# A minibinder against a polymerase beta nucleotidyltransferase domain

This site asks a binder to cover exposed hydrocarbon while accommodating charges right beside it. The target, a polymerase beta nucleotidyltransferase domain-containing protein from Bacillota, presents a helix where leucines and a valine sit among an arginine, a serine and an aspartate. The flanking loops add a phenylalanine at one end and a glutamate at the other.

Target sequence: MEKNINEIQEIMAPYVEELINKYKIKLIYIFGSYAKGNNNESSDLDIAVYLENEAYGFVRLSILDELVGIFNREDIDLVILNNADEVVKFQVIKYGKILYMKDLLTKVMFETRVMSEYMDMEHFRNIRNEYSHKRFLEVMKNIEGNHKVP

The binder has 94 residues and meets this surface mainly through four strands.

Starting design: MIERVLIEARSPDRGREATWLQRRGDPAARPIRPRPFDRLREPGLRRVRVRIRRPGEPLLFYEGEADAAAVERLVAVPLEELEALLARFGIRLQ

Folding the sequences together gives this model.
């Protein structure tokens, strides 16, 4: 999907220096359908950022608003990697494409930490998923017994 | 005049968030989600943040807590009604 990623990079290019300096961004990834090369006009633009410090307050919404303005589209999904779920981080580093990195060391250190965290948590994810699935099935049985239109 | 509003509701303890965007002319806020496979149900209060962009004006921010039903009502408020509320009550940055 290099042509579509190249277009995203071209659109971002005039703004990248300002964005990274204002929000102290160390890494920017594109992921999802754009990274896989199977995006269409109805696909969300999936962007992930890794910041110098954990985002708090309105940082995420501020970056998202900048991206909405830059791309002039409302279908942007923004993930702040600093406090994202380990499954989400893993999917971004494995299937995503880098759009910006402060330096190679930053990227390698981050991705290594993500891989370690993901592997360490595999057992707990299996237990959690089994519990959530059973819980969902129980709820679905209750809904079927109490069918309601609205 | 409000150009657009971003609304975020973040679950405590799990870091999950839901996001909505509303532009002038939209009948209601549109959902944006960072994780399409999130299926967990989340009772309790969300941390709600609202970021309001007005052309040529300073940004407005609101932060508070709300349950799922209150968030659903918030995202259904037309932009014009939100504008009137802000003007009437002089809501300030947090």

All structures and outcomes here are computed predictions, untested by experiment. Each design makes one edit to the baseline, the best design so far, and is compared with it.

## The helix face and its flanking loops

When it comes to R4W, predicted binding gets worse. On the binder's first strand, R4 forms a salt bridge with target D65, hydrogen-bonds to its backbone and lies against target V68. With tryptophan, the binder has no reliable placement, plausibly because the ring cannot replace that charge pairing.

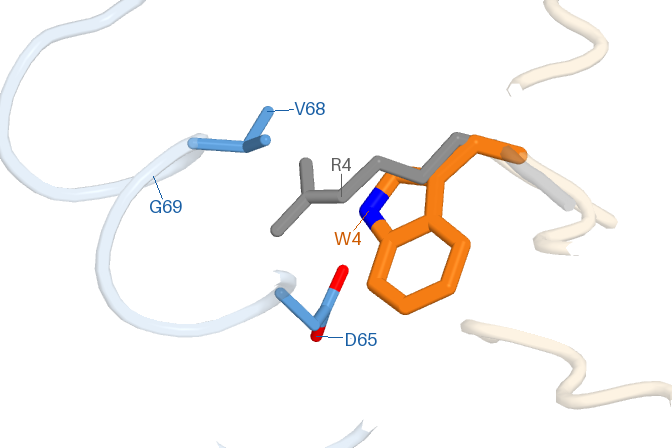
R4W overlaid on the baseline pose, with the old side chain gray, the new one orange, and target D65, V68 and G69 blue. The close-ups each come from a single predicted structure, whose polar contacts are dashed; the text follows the consensus of the predictions, so the two can differ.

Let's talk about Y62E. It is predicted to hurt binding. Binder Y62, on the fourth strand, only grazes target F58, yet glutamate leaves the complex uncertain. So slight a contact does not explain the loss.

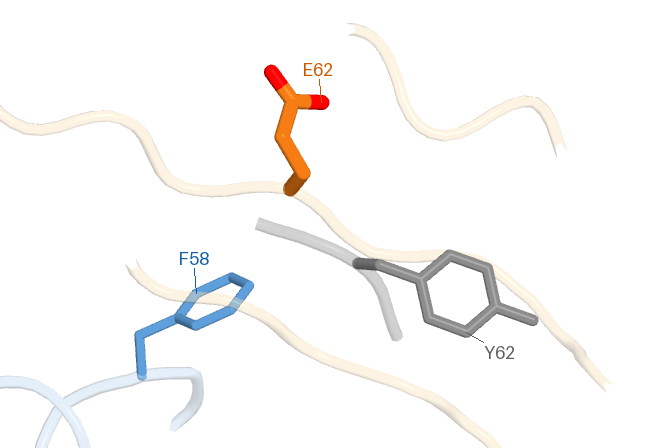
Y62E beside target F58.

R23E is likely a setback. From the second strand, binder R23 brushes target V68, N72, R73 and E74, and the variant finds no convincing docking. Binder D26 already sits near target E74, so another acid may add repulsion.

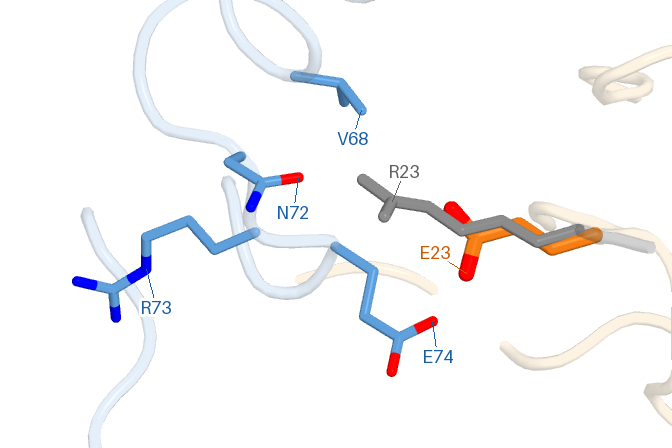
R23E overlaid on the baseline pose, with target V68, N72, R73 and E74.

Introducing R51L greatly raises predicted affinity. On the third strand, binder R51 lies over target L61, S62 and D65, hydrogen-bonding to S62 and forming a salt bridge with D65. Leucine gives up both polar interactions but covers the same three residues. A compact hydrocarbon probably fits beside L61 at a lower desolvation cost, while D65 still has binder R4 and R53 as partners. This design becomes the baseline.

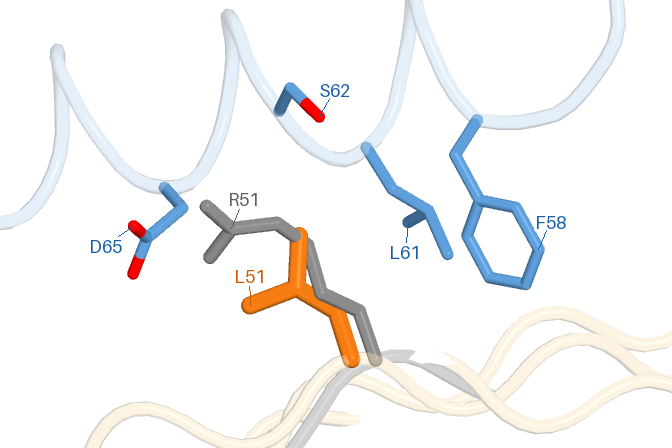
R51L among target F58, L61, S62 and D65.

With E8I, modelled binding gets much worse. Binder E8, on the first strand, pairs with target R60 and rests against L61. Isoleucine could in principle suit L61, but no dependable complex emerges, suggesting that the salt bridge matters more than added hydrocarbon.

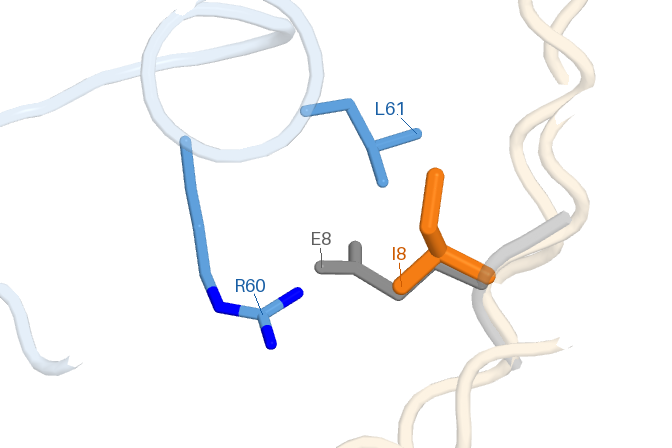
E8I overlaid on the baseline pose, with target R60 and L61.

## From target I76 across D65 to F58

Consider I32N, which leaves predicted binding about the same. In a binder loop, I32 makes glancing contact with target L64, E74 and I76, whereas asparagine hydrogen-bonds to the I76 backbone. That bond may only repay the cost of displacing water. The edit is not kept.

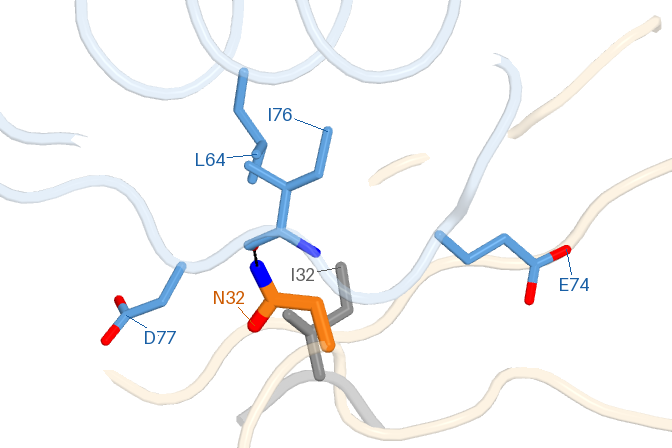
I32N near target L64, E74, I76 and D77.

R53Y is likely a major setback. Binder R53, on the third strand, leans on target D65 and forms a salt bridge with it. The tyrosine variant cannot be placed with confidence. Although the charge at binder position 51 is dispensable, D65 seems to need this one.

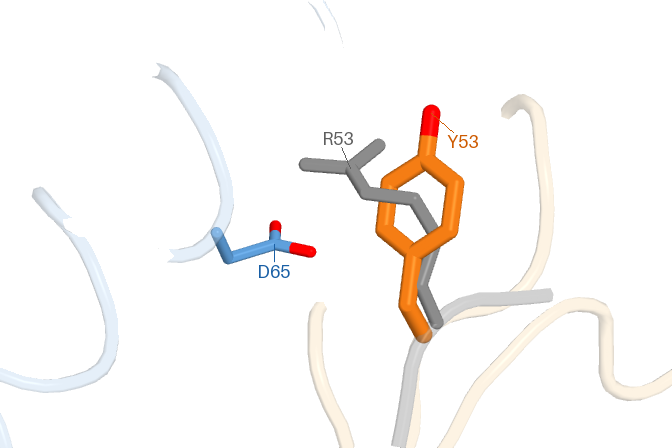
R53Y overlaid on the baseline pose, with target D65.

Introducing F61V roughly preserves computed affinity. Both side chains sit against target F58 from the fourth strand, so an aromatic partner appears unnecessary here. Elsewhere, binder R23 gains a hydrogen bond to target N72, but there is no net benefit and the baseline keeps F61.

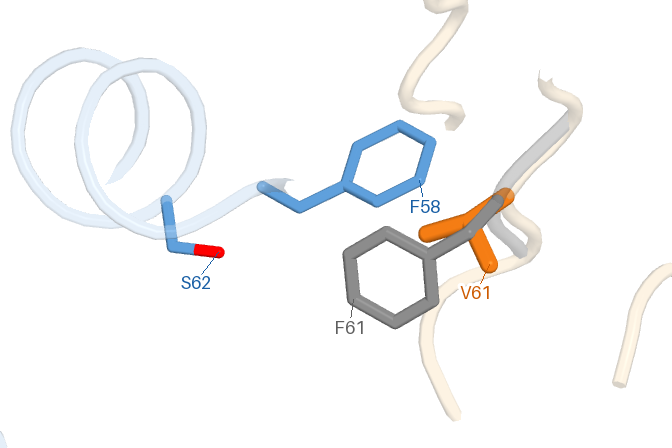
F61V beside target F58 and S62.

As for R4N, predicted binding gets far worse, and the binder's position becomes uncertain. Asparagine can donate hydrogen bonds, but it is neutral and probably too short to span target D65 and V68 as arginine does.

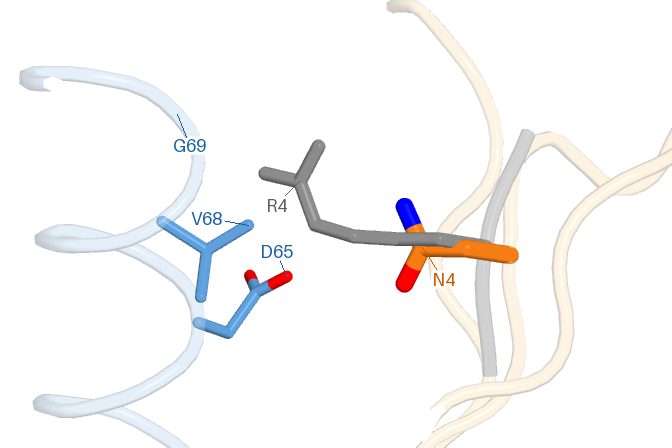
R4N overlaid on the baseline pose, with target D65, V68 and G69.

Take L51T, which is expected to hurt binding badly. Leucine's packing over target L61, S62 and D65 gives way to a poorly defined complex. Threonine is short and polar, arginine long and charged, and both fall well behind leucine. This position seems to reward nonpolar bulk.

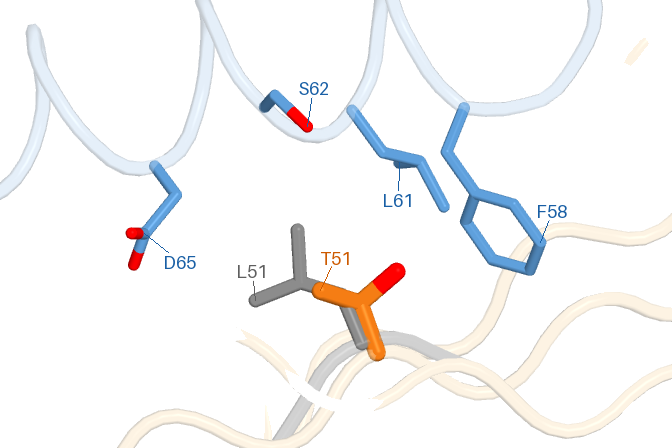
L51T overlaid on the baseline pose, with target F58, L61, S62 and D65.

Y62M is likely a large step backward. Tyrosine hardly reaches target F58, yet methionine leaves no trustworthy docking. Side chains alternate along a strand, and binder F61 and E63 both face F58, so Y62 may point inward and support the binder's fold.

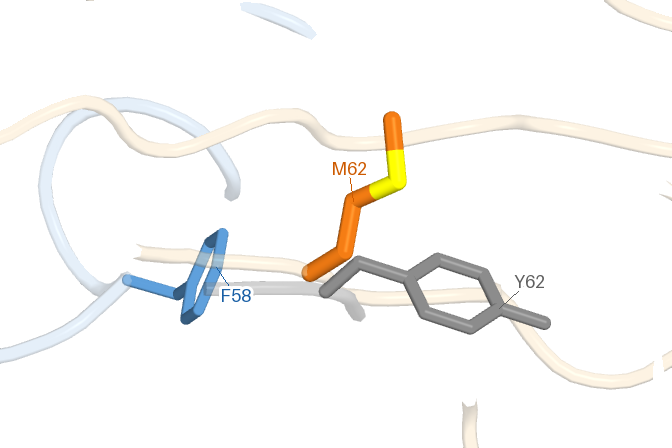
Y62M beside target F58.

## Around target V68

Introducing R4T sharply lowers predicted affinity, with no settled arrangement of the two proteins. Threonine generally suits strands, but that apparently cannot compensate for losing arginine's contacts with target D65 and V68.

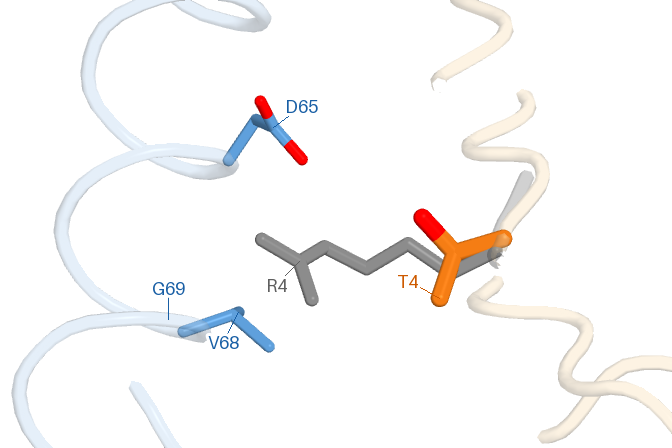
R4T overlaid on the baseline pose, with target D65, V68 and G69.

When it comes to R4Y, modelled binding gets much worse, again without a reliable placement. Tyrosine offers length and a hydrogen-bond donor, but no charge for target D65. Two aromatic and two small polar replacements all lose ground, which points to arginine's combination of reach and positive charge.

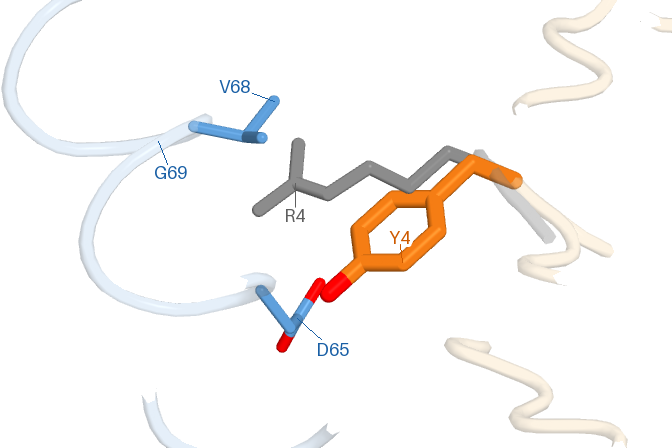
R4Y overlaid on the baseline pose, with target D65, V68 and G69.

Let's turn to L21M. It makes little difference to predicted binding. On the binder's second strand, methionine rests against target V68 and E74 just as leucine does, so either medium-sized hydrophobic side chain seems adequate. L21 stays.

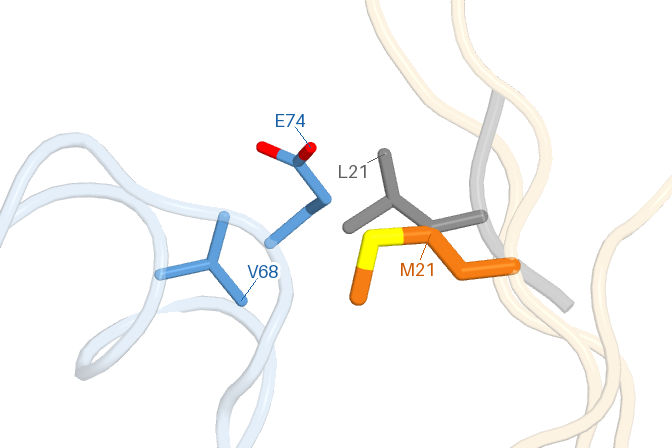
L21M beside target V68 and E74.

## Around target R60 and F58

R16I is likely an improvement. Binder R16 sits in a loop with no persistent target contact, while isoleucine settles against target R60. It may cover that arginine's aliphatic stem while also removing a nearby like charge. The design gains despite losing the salt bridge between binder E17 and target R60, and R16I joins R51L in the baseline.

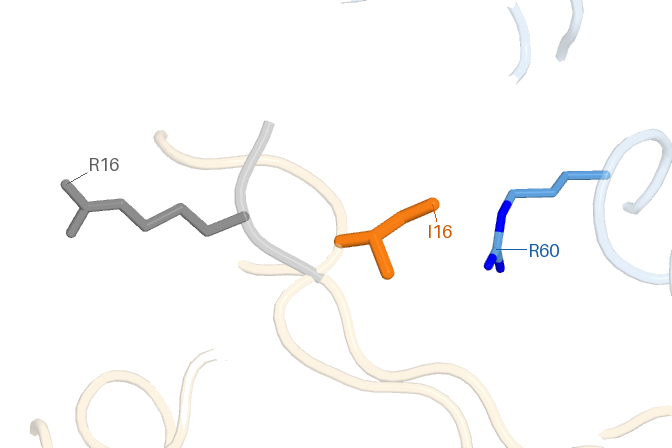
R16I beside target R60, with the earlier binder overlaid on the new pose.

Introducing Y62M into this baseline greatly lowers expected affinity. This time the binder can be placed, and methionine skims target F58 much as tyrosine does. The contacts do not account for the drop, but a structural role for the ring would fit the glutamate design and both methionine designs.

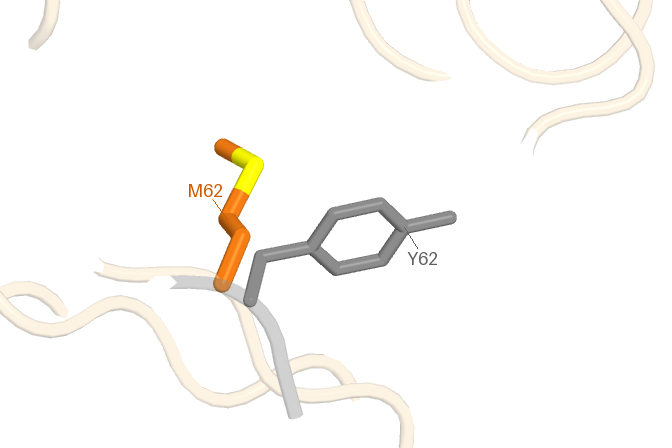
Y62M, with no target residue close enough to draw.

With V50K, predicted binding gets far worse. Either side chain on the third strand makes only marginal contact with target F58, but binder L6 loses its packing against target L61. V50 lies between two target-facing residues and probably points inward, where a lysine could distort the sheet.

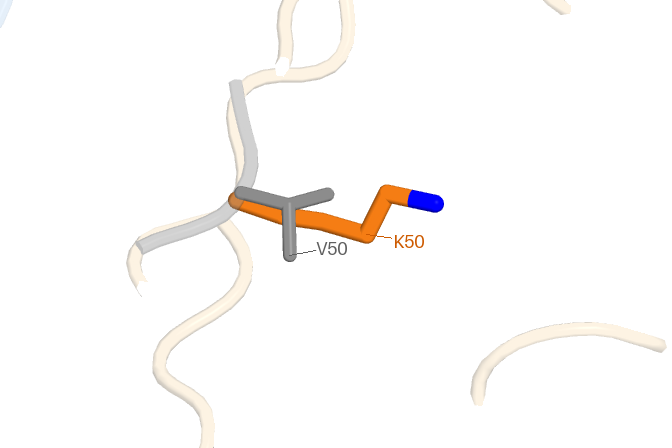
V50K, with no target residue close enough to draw.

## The interface as a whole

The best design is R51L+R16I, predicted to bind far better than the start, with a confidently modelled interface.

Final design: MIERVLIEARSPDRGIEATWLQRRGDPAARPIRPRPFDRLREPGLRRVRVLIRRPGEPLLFYEGEADAAAVERLVAVPLEELEALLARFGIRLQ

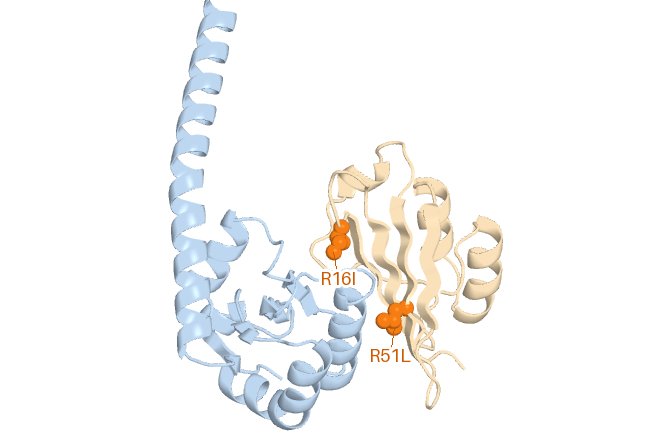
The final complex, with the target pale blue, the binder pale orange, and the side chains changed by R51L+R16I as orange spheres.

The predictions favor a nonpolar center bordered by matched charges. Binder L6 and L51 cover the helix around target L61, while arginines at binder positions 4 and 53 pair with target D65. Target R60 is best served by an acid at binder position 8 and hydrocarbon at 16, alongside a hydrogen bond from T19. At the edges, binder R23 and R30 pair with target E74, and binder R49, F61 and E63 surround target F58.

There is some latitude in the binder, with methionine tolerated at 21, asparagine at 32 and valine at 61. The predictions argue against neutral replacements for R4, E8 or R53, an acid at 23, and polar side chains at 51. They also favor keeping V50 and Y62, which scarcely meet the target but may hold the binding sheet in shape.